Researcher: The target is an aspartyl protease from Cyanophyceae, with this sequence: MRRRTPDNEIGRILTTLTITNRLDEGLASRGVISPEQIRSVTLKNVLVDTGATTLCLPAETIAQLGLELLREVDVATATGIGKARIFQDAKISLLGREGTFECLELPGGQNPLLGVIPLEALGIELDLQNQQLVLLPISPTQTYLTILSVA

The starting design is a 64-residue minibinder: HESKMERAIRRADELMLRFLRENGIDEDVEVEMQPAVSYDGSYYVVSYYIEDVNLVVDIQVPAQ

Computed backbone of the complex, before any changes:
Amino acid sequence: MRRRTPDNEIGRILTTLTITNRLDEGLASRGVISPEQIRSVTLKNVLVDTGATTLCLPAETIAQLGLELLREVDVATATGIGKARIFQDAKISLLGREGTFECLELPGGQNPLLGVIPLEALGIELDLQNQQLVLLPISPTQTYLTILSVA
Amino acid sequence: HESKMERAIRRADELMLRFLRENGIDEDVEVEMQPAVSYDGSYYVVSYYIEDVNLVVDIQVPAQ
């Protein structure tokens, strides 16, 4: 295999994030849709950003996933108070950990953001000095994947 | 002089190559790789993204 690492810069960590429509998973598990109908995307260049509160996704990604609108909120922008939409049932997977979160819709042209709420729920911290992610202990009920366990 | 992280990546690479063979994926495939360390330094998780087949593989290895 030919390896490539994310193009991190000083003070920024980028990651690849898998996002799945959790409602689709529930419908598939009940036989309402087939497993092949579960909507999922993998996003590159997701900014791990402790300055953001929530998961933030591009409008096109939210549409592709078919996430349902939950509510509209006021947000502070560079030009004053604007409006943003919050969508529900975004299940994210990162470093063998997963959780389901609300997400804020981004206007176009911005990197997706992984903010404090999902980071704390997954037990992930940033070590910007060493340009790496740090895994905190999480509940024993959170087991995602160990493909191979060799002694 | 190889660091603990570099050793963990080398071991994860060996497991990832086995995964590729067992699943009929070209061993010469390009992958995006990102390591992470546990808080106590006792293990690493190495995440591989294979864009060509849209597959994420996460491999946990003990620190050595």
């Amino acid at each position: 295999m030919r390896r490539r690492t994310p193009d991190n810069e000083i003070g920024r960590i980028l990651t690849t994030l898998t996002i799945t429509n959790r409602l689709d998973e529930g419908l598939a598990s009940r036989g309402v849709i087939s497993p092949e109908q579960i909507r999922s995307v993998t996003l590159k260049n997701v900014l791990v950003d402790t300055g953001a509160t929530t998961l933030c996704l591009p409008a096109e990604t939210i549409a592709q996933l078919g996430l349902e609108l939950l509510r509209e909120v006021d947000v502070a922008t560079a030009t004053g108070i604007g409006k943003a939409r919050i969508f529900q049932d975004a299940k994210i997977s990162l470093l063998g950990r997963e959780g389901t979160f609300e997400c804020l819709e981004l206007p176009g042209g911005q990197n997706p953001l992984l903010g404090v709420i999902p980071l704390e729920a997954l037990g992930i911290e940033l070590d910007l000095q060493n340009q790496q992610l740090v895994l905190l202990p999480i509940s024993p009920t959170q087991t995602y994947l160990t493909i191979l366990s060799v002694a | 002089h190889e660091s603990k992280m570099e050793r963990a990546i080398r071991r994860a690479d060996e497991l990832m190559l086995r995964f590729l063979r067992e699943n009929g994926i070209d061993e010469d495939v390009e992958v995006e790789m990102q390591p992470a360390v546990s808080y106590d330094g006792s293990y690493y998780v190495v995440s591989y993204y294979i864009e060509d087949v849209n597959l994420v593989v996460d491999i946990q290895v003990p620190a050595q």

How does it sit on the target?

Modeller: The structures and all changes in binding discussed here are computed by a model, not measured. The binder's first strand pairs backbone to backbone with two target segments: V31 and M33 bond to the target's arginine-rich N-terminus, and V37 to target L133 and L135. The binder's first helix gathers around target M1, while its second and third strands cover target T16, T42, K44, L95 and G96. Each mutant is compared with the parent, the best design so far.

Researcher: What does E32D+Y49F do to the binder?

Modeller: E32 only grazes target R4, T16 and K44, while Y49 rests against target T16, T42 and K44. The mutant is predicted to bind far worse, and the model cannot place it reliably. The tyrosine's hydroxyl may matter on this polar patch, but the shortened acid could also be responsible.

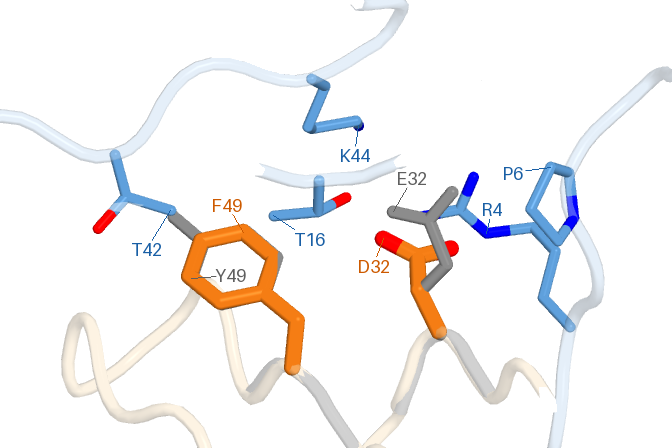
E32D+Y49F is laid onto the parent's pose, with old side chains gray, new ones orange and target R4, P6, T16, T42 and K44 blue. Each close-up shows one of several predicted models, with close polar atoms joined by dashes; the description keeps to bonds found in a majority of the models.

Researcher: And E30D+V45T?

Modeller: E30 forms a salt bridge with target R4, and V45 lies against target L95 and L135. Predicted affinity is much lower, with no dependable structure of the complex. Aspartate may fall short of the arginine, and threonine would bring a hydroxyl into a hydrophobic contact.

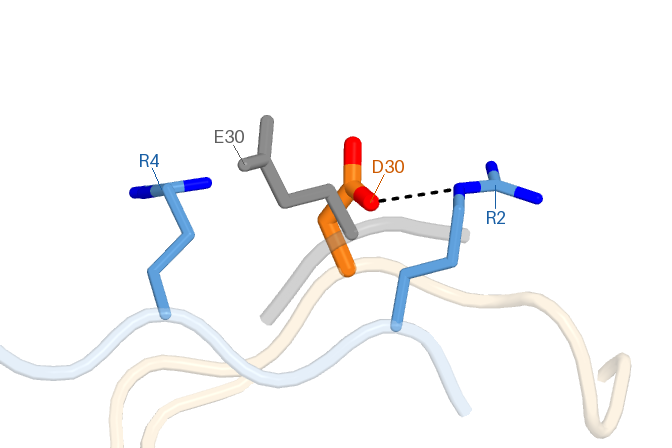
E30D is shown with target R2 and R4.

Researcher: How does D13E+V37A fare?

Modeller: In the helix, D13 touches target M1 and makes a salt bridge with target R3. V37 supplies the backbone bonds to target L133 and L135. This mutant is far less likely to bind, by the model, and its placement is uncertain. Alanine retains the backbone groups but favors strands less than valine, so it might loosen the pairing.

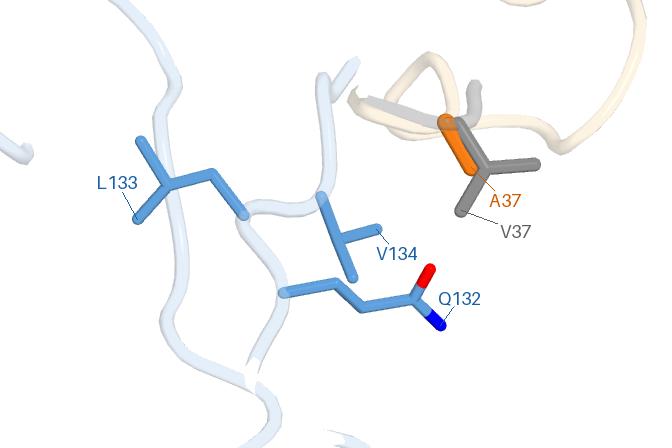
V37A is overlaid on the parent's pose beside target Q132, L133 and V134.

Researcher: What about E32D+D58N?

Modeller: E32 has only its glancing contacts, and D58, on the third strand, lies against target L95 and G96, hydrogen bonding to the glycine's backbone. The mutant is predicted to bind better and becomes the parent.

D32 now rests on target R4 and forms salt bridges with both R4 and K44, while binder E51 gains a bridge to R4. N58 stays against target L95 and G96 without the hydrogen bond. The richer charge network plausibly helps, as might a neutral amide beside a leucine, though neither replacement is tested alone. Since D32 is tolerated here, suspicion for the first mutant shifts toward Y49F.

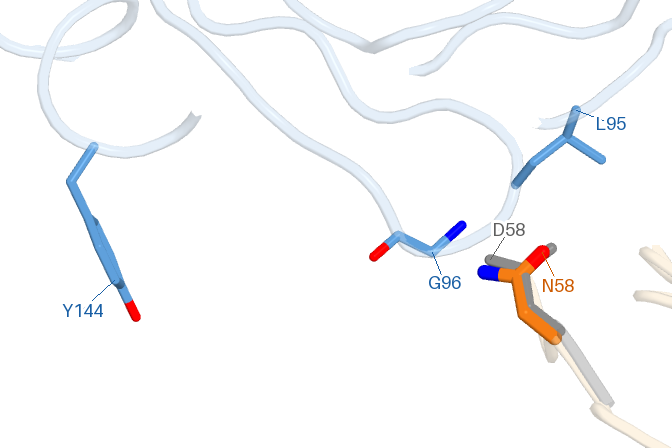
D58N is shown with target L95, G96 and Y144.

Researcher: What happens with V45L+Y49F?

Modeller: Both are on the second strand, V45 against target L95 and L135, and Y49 against target T16, T42 and K44. The modelled interaction gets much weaker, and no clear arrangement emerges. A second setback involving phenylalanine fits a role for the hydroxyl, although the larger leucine could also crowd its site.

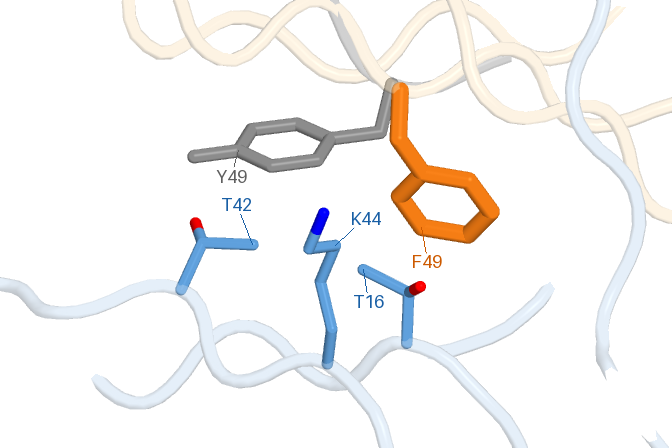
Y49F is placed on the parent's pose near target T16, T42 and K44.

Researcher: And L17R+V37A?

Modeller: L17, in the helix, touches target M1, and V37 pairs with target L133 and L135. The mutant is far inferior by the score, with no trustworthy pose. Alanine may again weaken the strand, while arginine would put a positive charge near an already positive N-terminus.

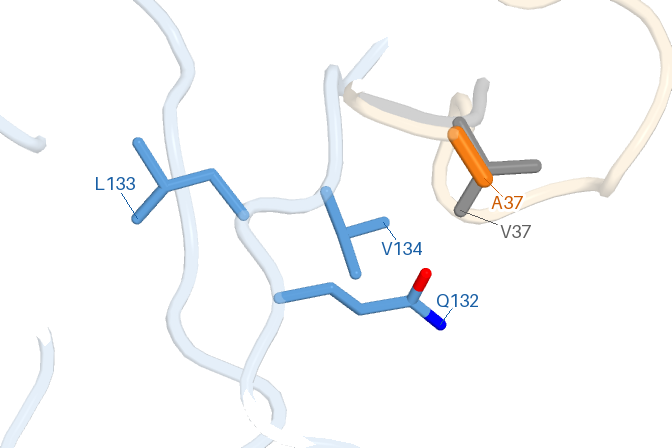
V37A appears on the parent's pose with target Q132, L133 and V134.

Researcher: What does the model make of E27K+Q34E?

Modeller: E27, in a loop, shares a backbone hydrogen bond with target M1. Q34 touches target P6 and T15, and hydrogen bonds to T15 and the backbone of L14. Predicted affinity is far lower, and the binder's position is unresolved. Glutamate lacks glutamine's hydrogen-bond donor, which may be needed here, and the target's arginines may repel the lysine.

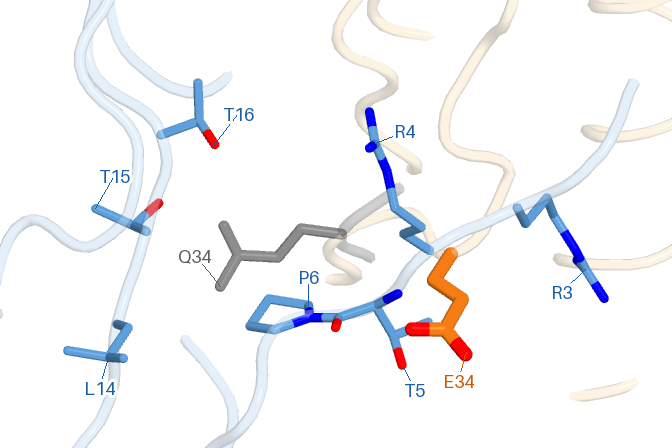
Q34E is overlaid on the parent's pose among target residues including P6, L14 and T15.

Researcher: How about D28M+Y49N?

Modeller: The loop residue D28 holds target R2 through a backbone hydrogen bond and a salt bridge, and Y49 covers target T16, T42 and K44. By the model, the mutant is much less likely to bind. There are no reliable contacts to inspect, but methionine cannot make the salt bridge, and asparagine probably covers less surface than the ring.

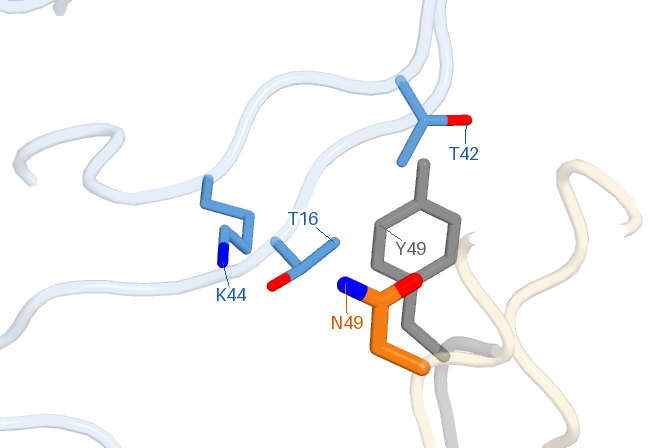
Y49N is set on the parent's pose beside target T16, T42 and K44.

Researcher: And D28E+N58H?

Modeller: D28 pairs with target R2, and N58 sits against target L95 and G96. This mutant is predicted to bind much worse, without a convincing docked structure. Both side chains grow, so a poorer fit at either site is possible, even with the negative charge preserved.

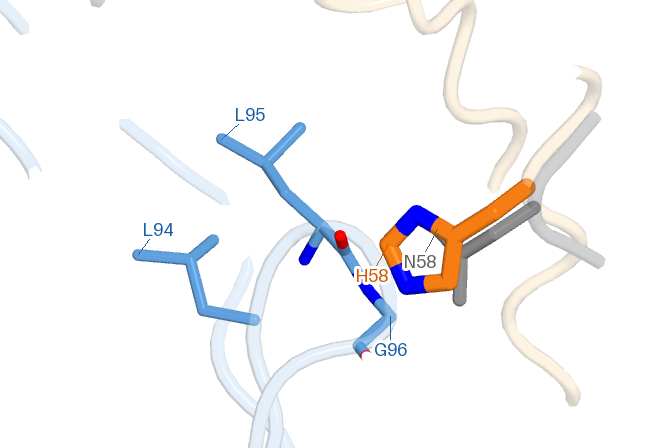
N58H is laid onto the parent's pose near target L94, L95 and G96.

Researcher: What comes of L15K+L55K?

Modeller: Neither L15 in the helix nor L55 in the third strand has a lasting contact with the target. The mutant is superior by the score, so both lysines join D32 and N58 in the parent. The lysines make no lasting target contact either, although binder E30 now leans on target R2. The contacts do not really explain the gain. If these positions are exposed, lysine may simply suit the solvent better than leucine.

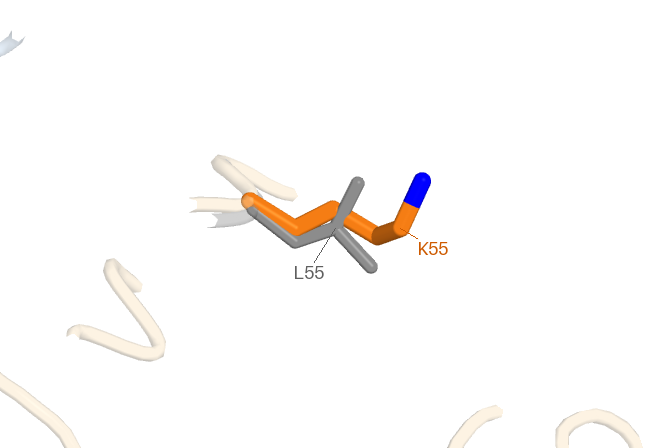
L55K is shown with no target residue near enough to draw.

Researcher: What about E27Q+A36G?

Modeller: E27 bonds to the backbone of target M1, and A36, on the first strand, nestles among target L95, L133 and L135. The modelled interaction gets far weaker. Q27 keeps its backbone bond, but G36 hardly reaches the leucines. Binder Q34 also loses its bond to target L14 and its packing against T15, and binder N54 loses its hydrogen bond to target T42. Glycine is the likelier cause, since it removes a methyl group from a hydrophobic pocket and makes the strand more flexible.

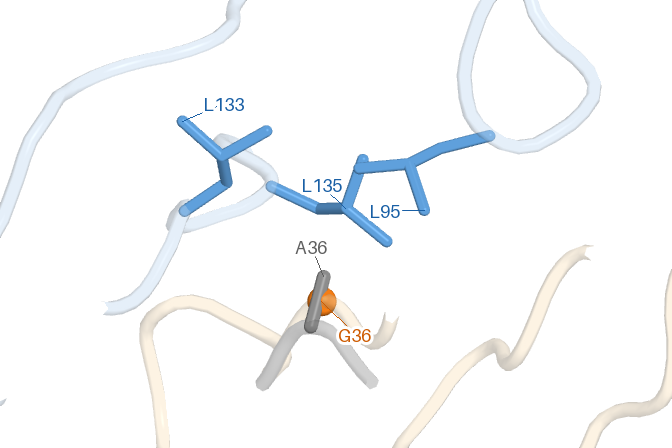
A36G is shown with target L95, L133 and L135.

Researcher: How does Y48D+E51I compare?

Modeller: Y48, on the second strand, touches target M1, and E51, in a loop, forms salt bridges with target R4 and K44. Predicted affinity is much lower, and the model settles on no pose. The likely trouble is mismatched chemistry at both sites, with an acid offered to methionine and a hydrocarbon to positive charges.

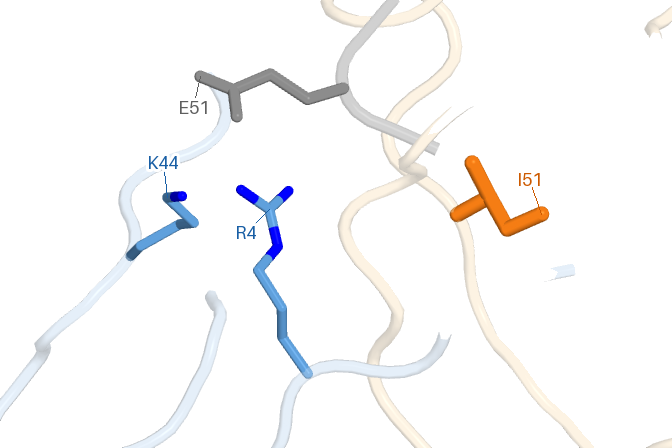
E51I is overlaid on the parent's pose with target R4 and K44.

Researcher: And I9V+V31A?

Modeller: I9, in the helix, just brushes target R3. V31 lies against target M1 and R3 while bonding to the backbones of R2 and R4. The mutant is far inferior by the score and cannot be placed with confidence. V31A is the stronger suspect, because it cuts both bulk and strand preference where the chains pair.

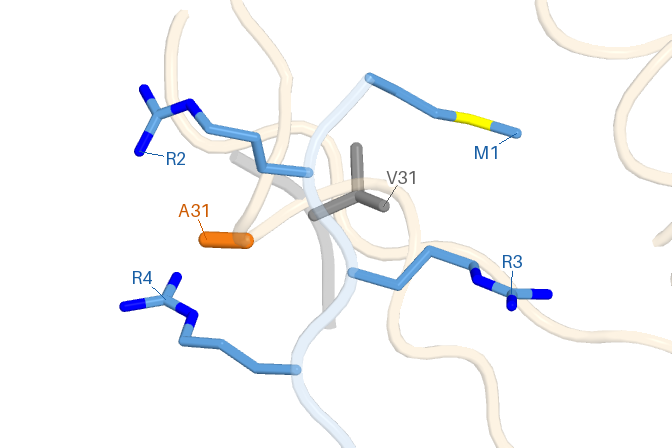
V31A appears on the parent's pose beside target M1, R2, R3 and R4.

Researcher: What does L20K+E51K do?

Modeller: L20 is another helix residue against target M1, and E51 bridges target R4 and K44. The mutant is predicted to bind worse. K20 scarcely meets M1, and K51 has no persistent target contact. The backbone bonds from binder E27 and V29 to target M1 and R2 disappear, and binder D32 shifts its packing from target R4 to K44. Added positive charge and lost hydrophobic contact probably loosen the hold on the target's N-terminus.

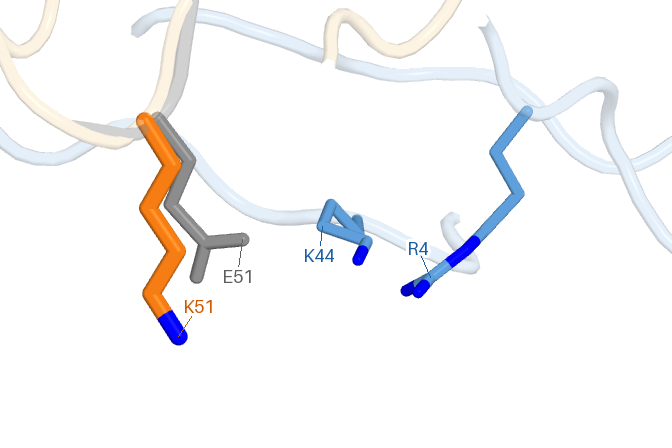
E51K is shown with target R4 and K44.

Researcher: And D13N+V31L?

Modeller: D13 and V31 both touch target M1 and R3, with D13 adding a salt bridge and V31 its backbone pairing. The model finds this mutant far less likely to bind and gives no reliable complex. Asparagine gives up the charge that attracts R3, and leucine may not fit where valine does. Together with the alanine mutant, this hints at a narrow size preference at position 31.

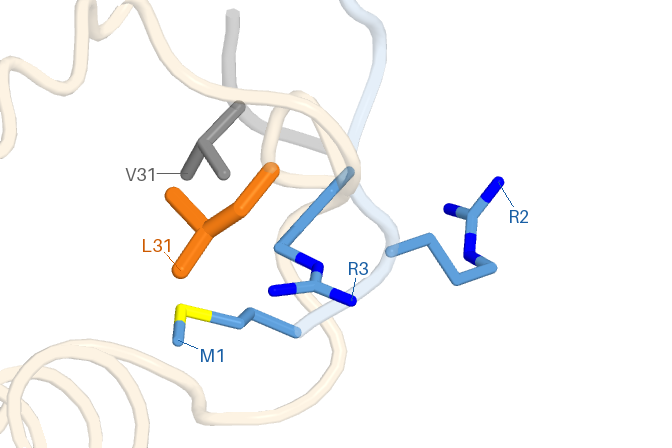
V31L is placed on the parent's pose near target M1, R2 and R3.

Researcher: What happens with Y43H+N58A?

Modeller: Y43, on the second strand, skims target R97 and L135, and N58 rests on target L95 and G96. The modelled interaction gets much weaker. H43 has no regular target contact, and A58 only grazes G96. Binder Q34 and V37 gain packing against target L133 and V134, respectively, but that apparently cannot offset the coverage lost with the smaller side chains.

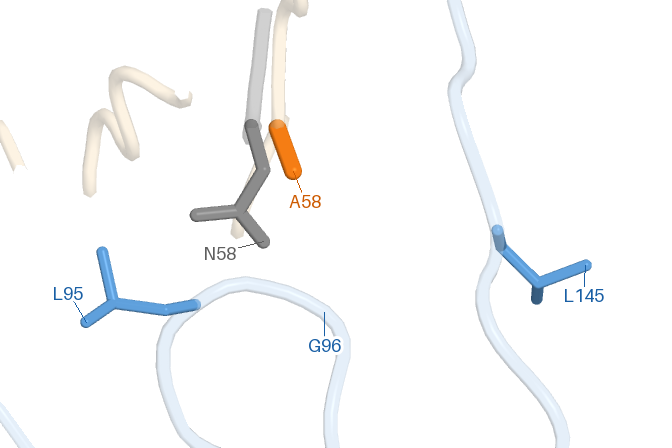
N58A is shown with target L95, G96 and L145.

Researcher: How about I9E+M16Y?

Modeller: Both belong to the helix, where I9 lightly touches target R3 and M16 lies against target M1. Predicted affinity is lower. Neither new residue keeps a target contact. Binder E27 loses its bond to target M1, and binder E30 its packing against target R2 and R4. New contacts do form: a salt bridge from E30 to target K44, a hydrogen bond from D32 to target T16, and packing of M33 against target T15. Tyrosine may fit poorly around M1, shifting the interface away from the terminus.

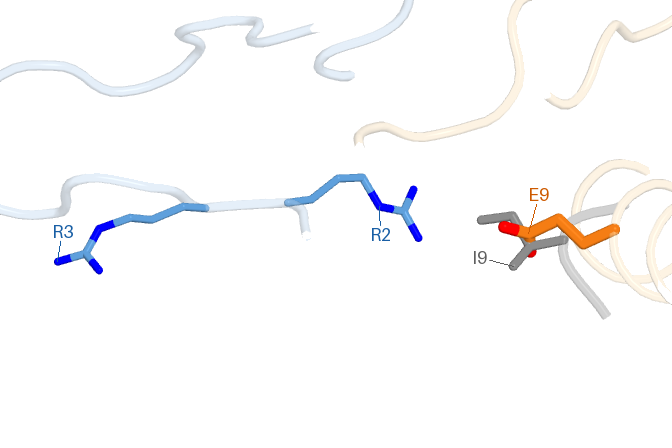
I9E is shown with target R2 and R3.

Researcher: And I9N+Y39I?

Modeller: I9 has its faint contact with target R3. Y39, in a loop, lies across target V134 and L136 and bonds to the backbone of L135. The mutant is predicted to bind far worse, with its position left uncertain. Isoleucine may not span the surface that the ring covers, and asparagine could destabilize the helix.

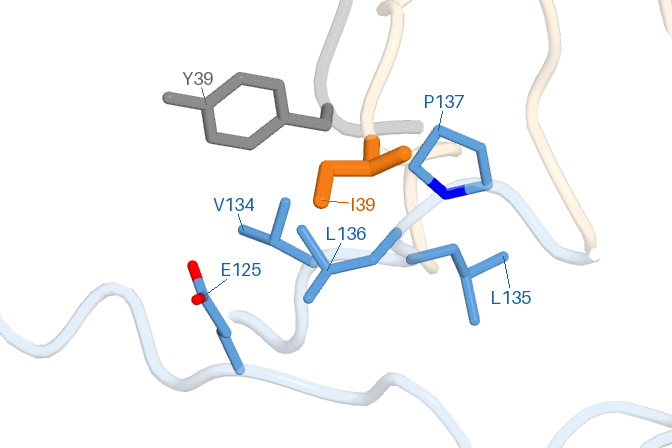
Y39I is overlaid on the parent's pose among target residues including V134, L135 and L136.

Researcher: What about E27P+N58K?

Modeller: E27 shares its backbone bond with target M1, and N58 meets target L95 and G96. By the score, the mutant is far inferior, and no credible pose results. Proline restricts the backbone and lacks an amide hydrogen, so it may distort the loop. Lysine may be too long for position 58, or unwelcome near target R97.

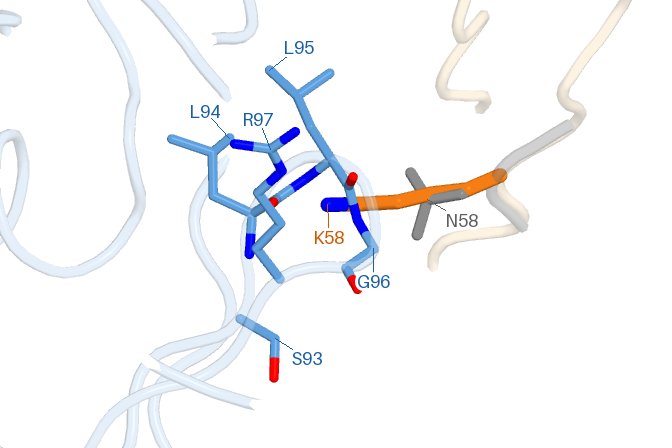
N58K is laid onto the parent's pose near target residues including L95, G96 and R97.

Researcher: Which design is best overall?

Modeller: It is L15K+E32D+L55K+D58N, which has a confidently modelled interface and is predicted to bind far better than the start. Its sequence is: HESKMERAIRRADEKMLRFLRENGIDEDVEVDMQPAVSYDGSYYVVSYYIEDVNKVVNIQVPAQ

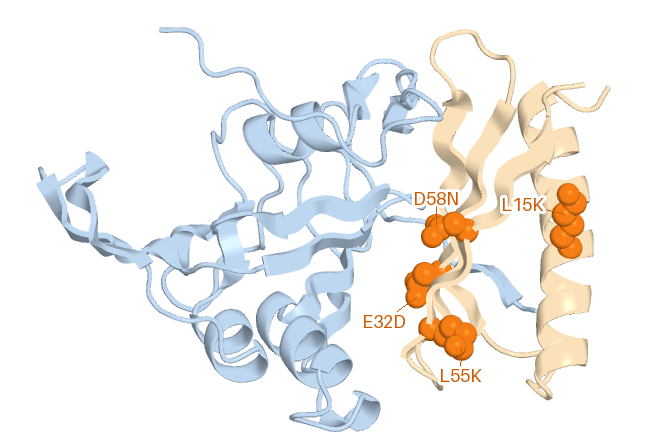
The whole final complex has the target in pale blue, the binder in pale orange and side chains that differ from the start as orange spheres.

Researcher: What does this target want from a binder?

Modeller: Replacements always come in pairs here, so preferences at single positions are inferences. The predictions favor a strand that pairs with both the target's N-terminus and its L133 to L135 segment, with valines at binder positions 31 and 37. They favor acids at binder D13, D28, E30, D32 and E51 facing target R2, R3, R4 and K44, and a hydrophobic cradle of M16, L17, L20 and Y48 around target M1.

Small nonpolar side chains, A36 and V45, suit the target's leucine patch. Tyrosines at 39 and 49 cover the neighboring surfaces, while the amides Q34 and N58 suit target T15 and G96, respectively. The predictions accept lysine away from the interface, at 15 and 55, but argue against positive charge facing the basic N-terminus, glycine in the pairing strand, and assuming that a conservative change in a contacting side chain is harmless.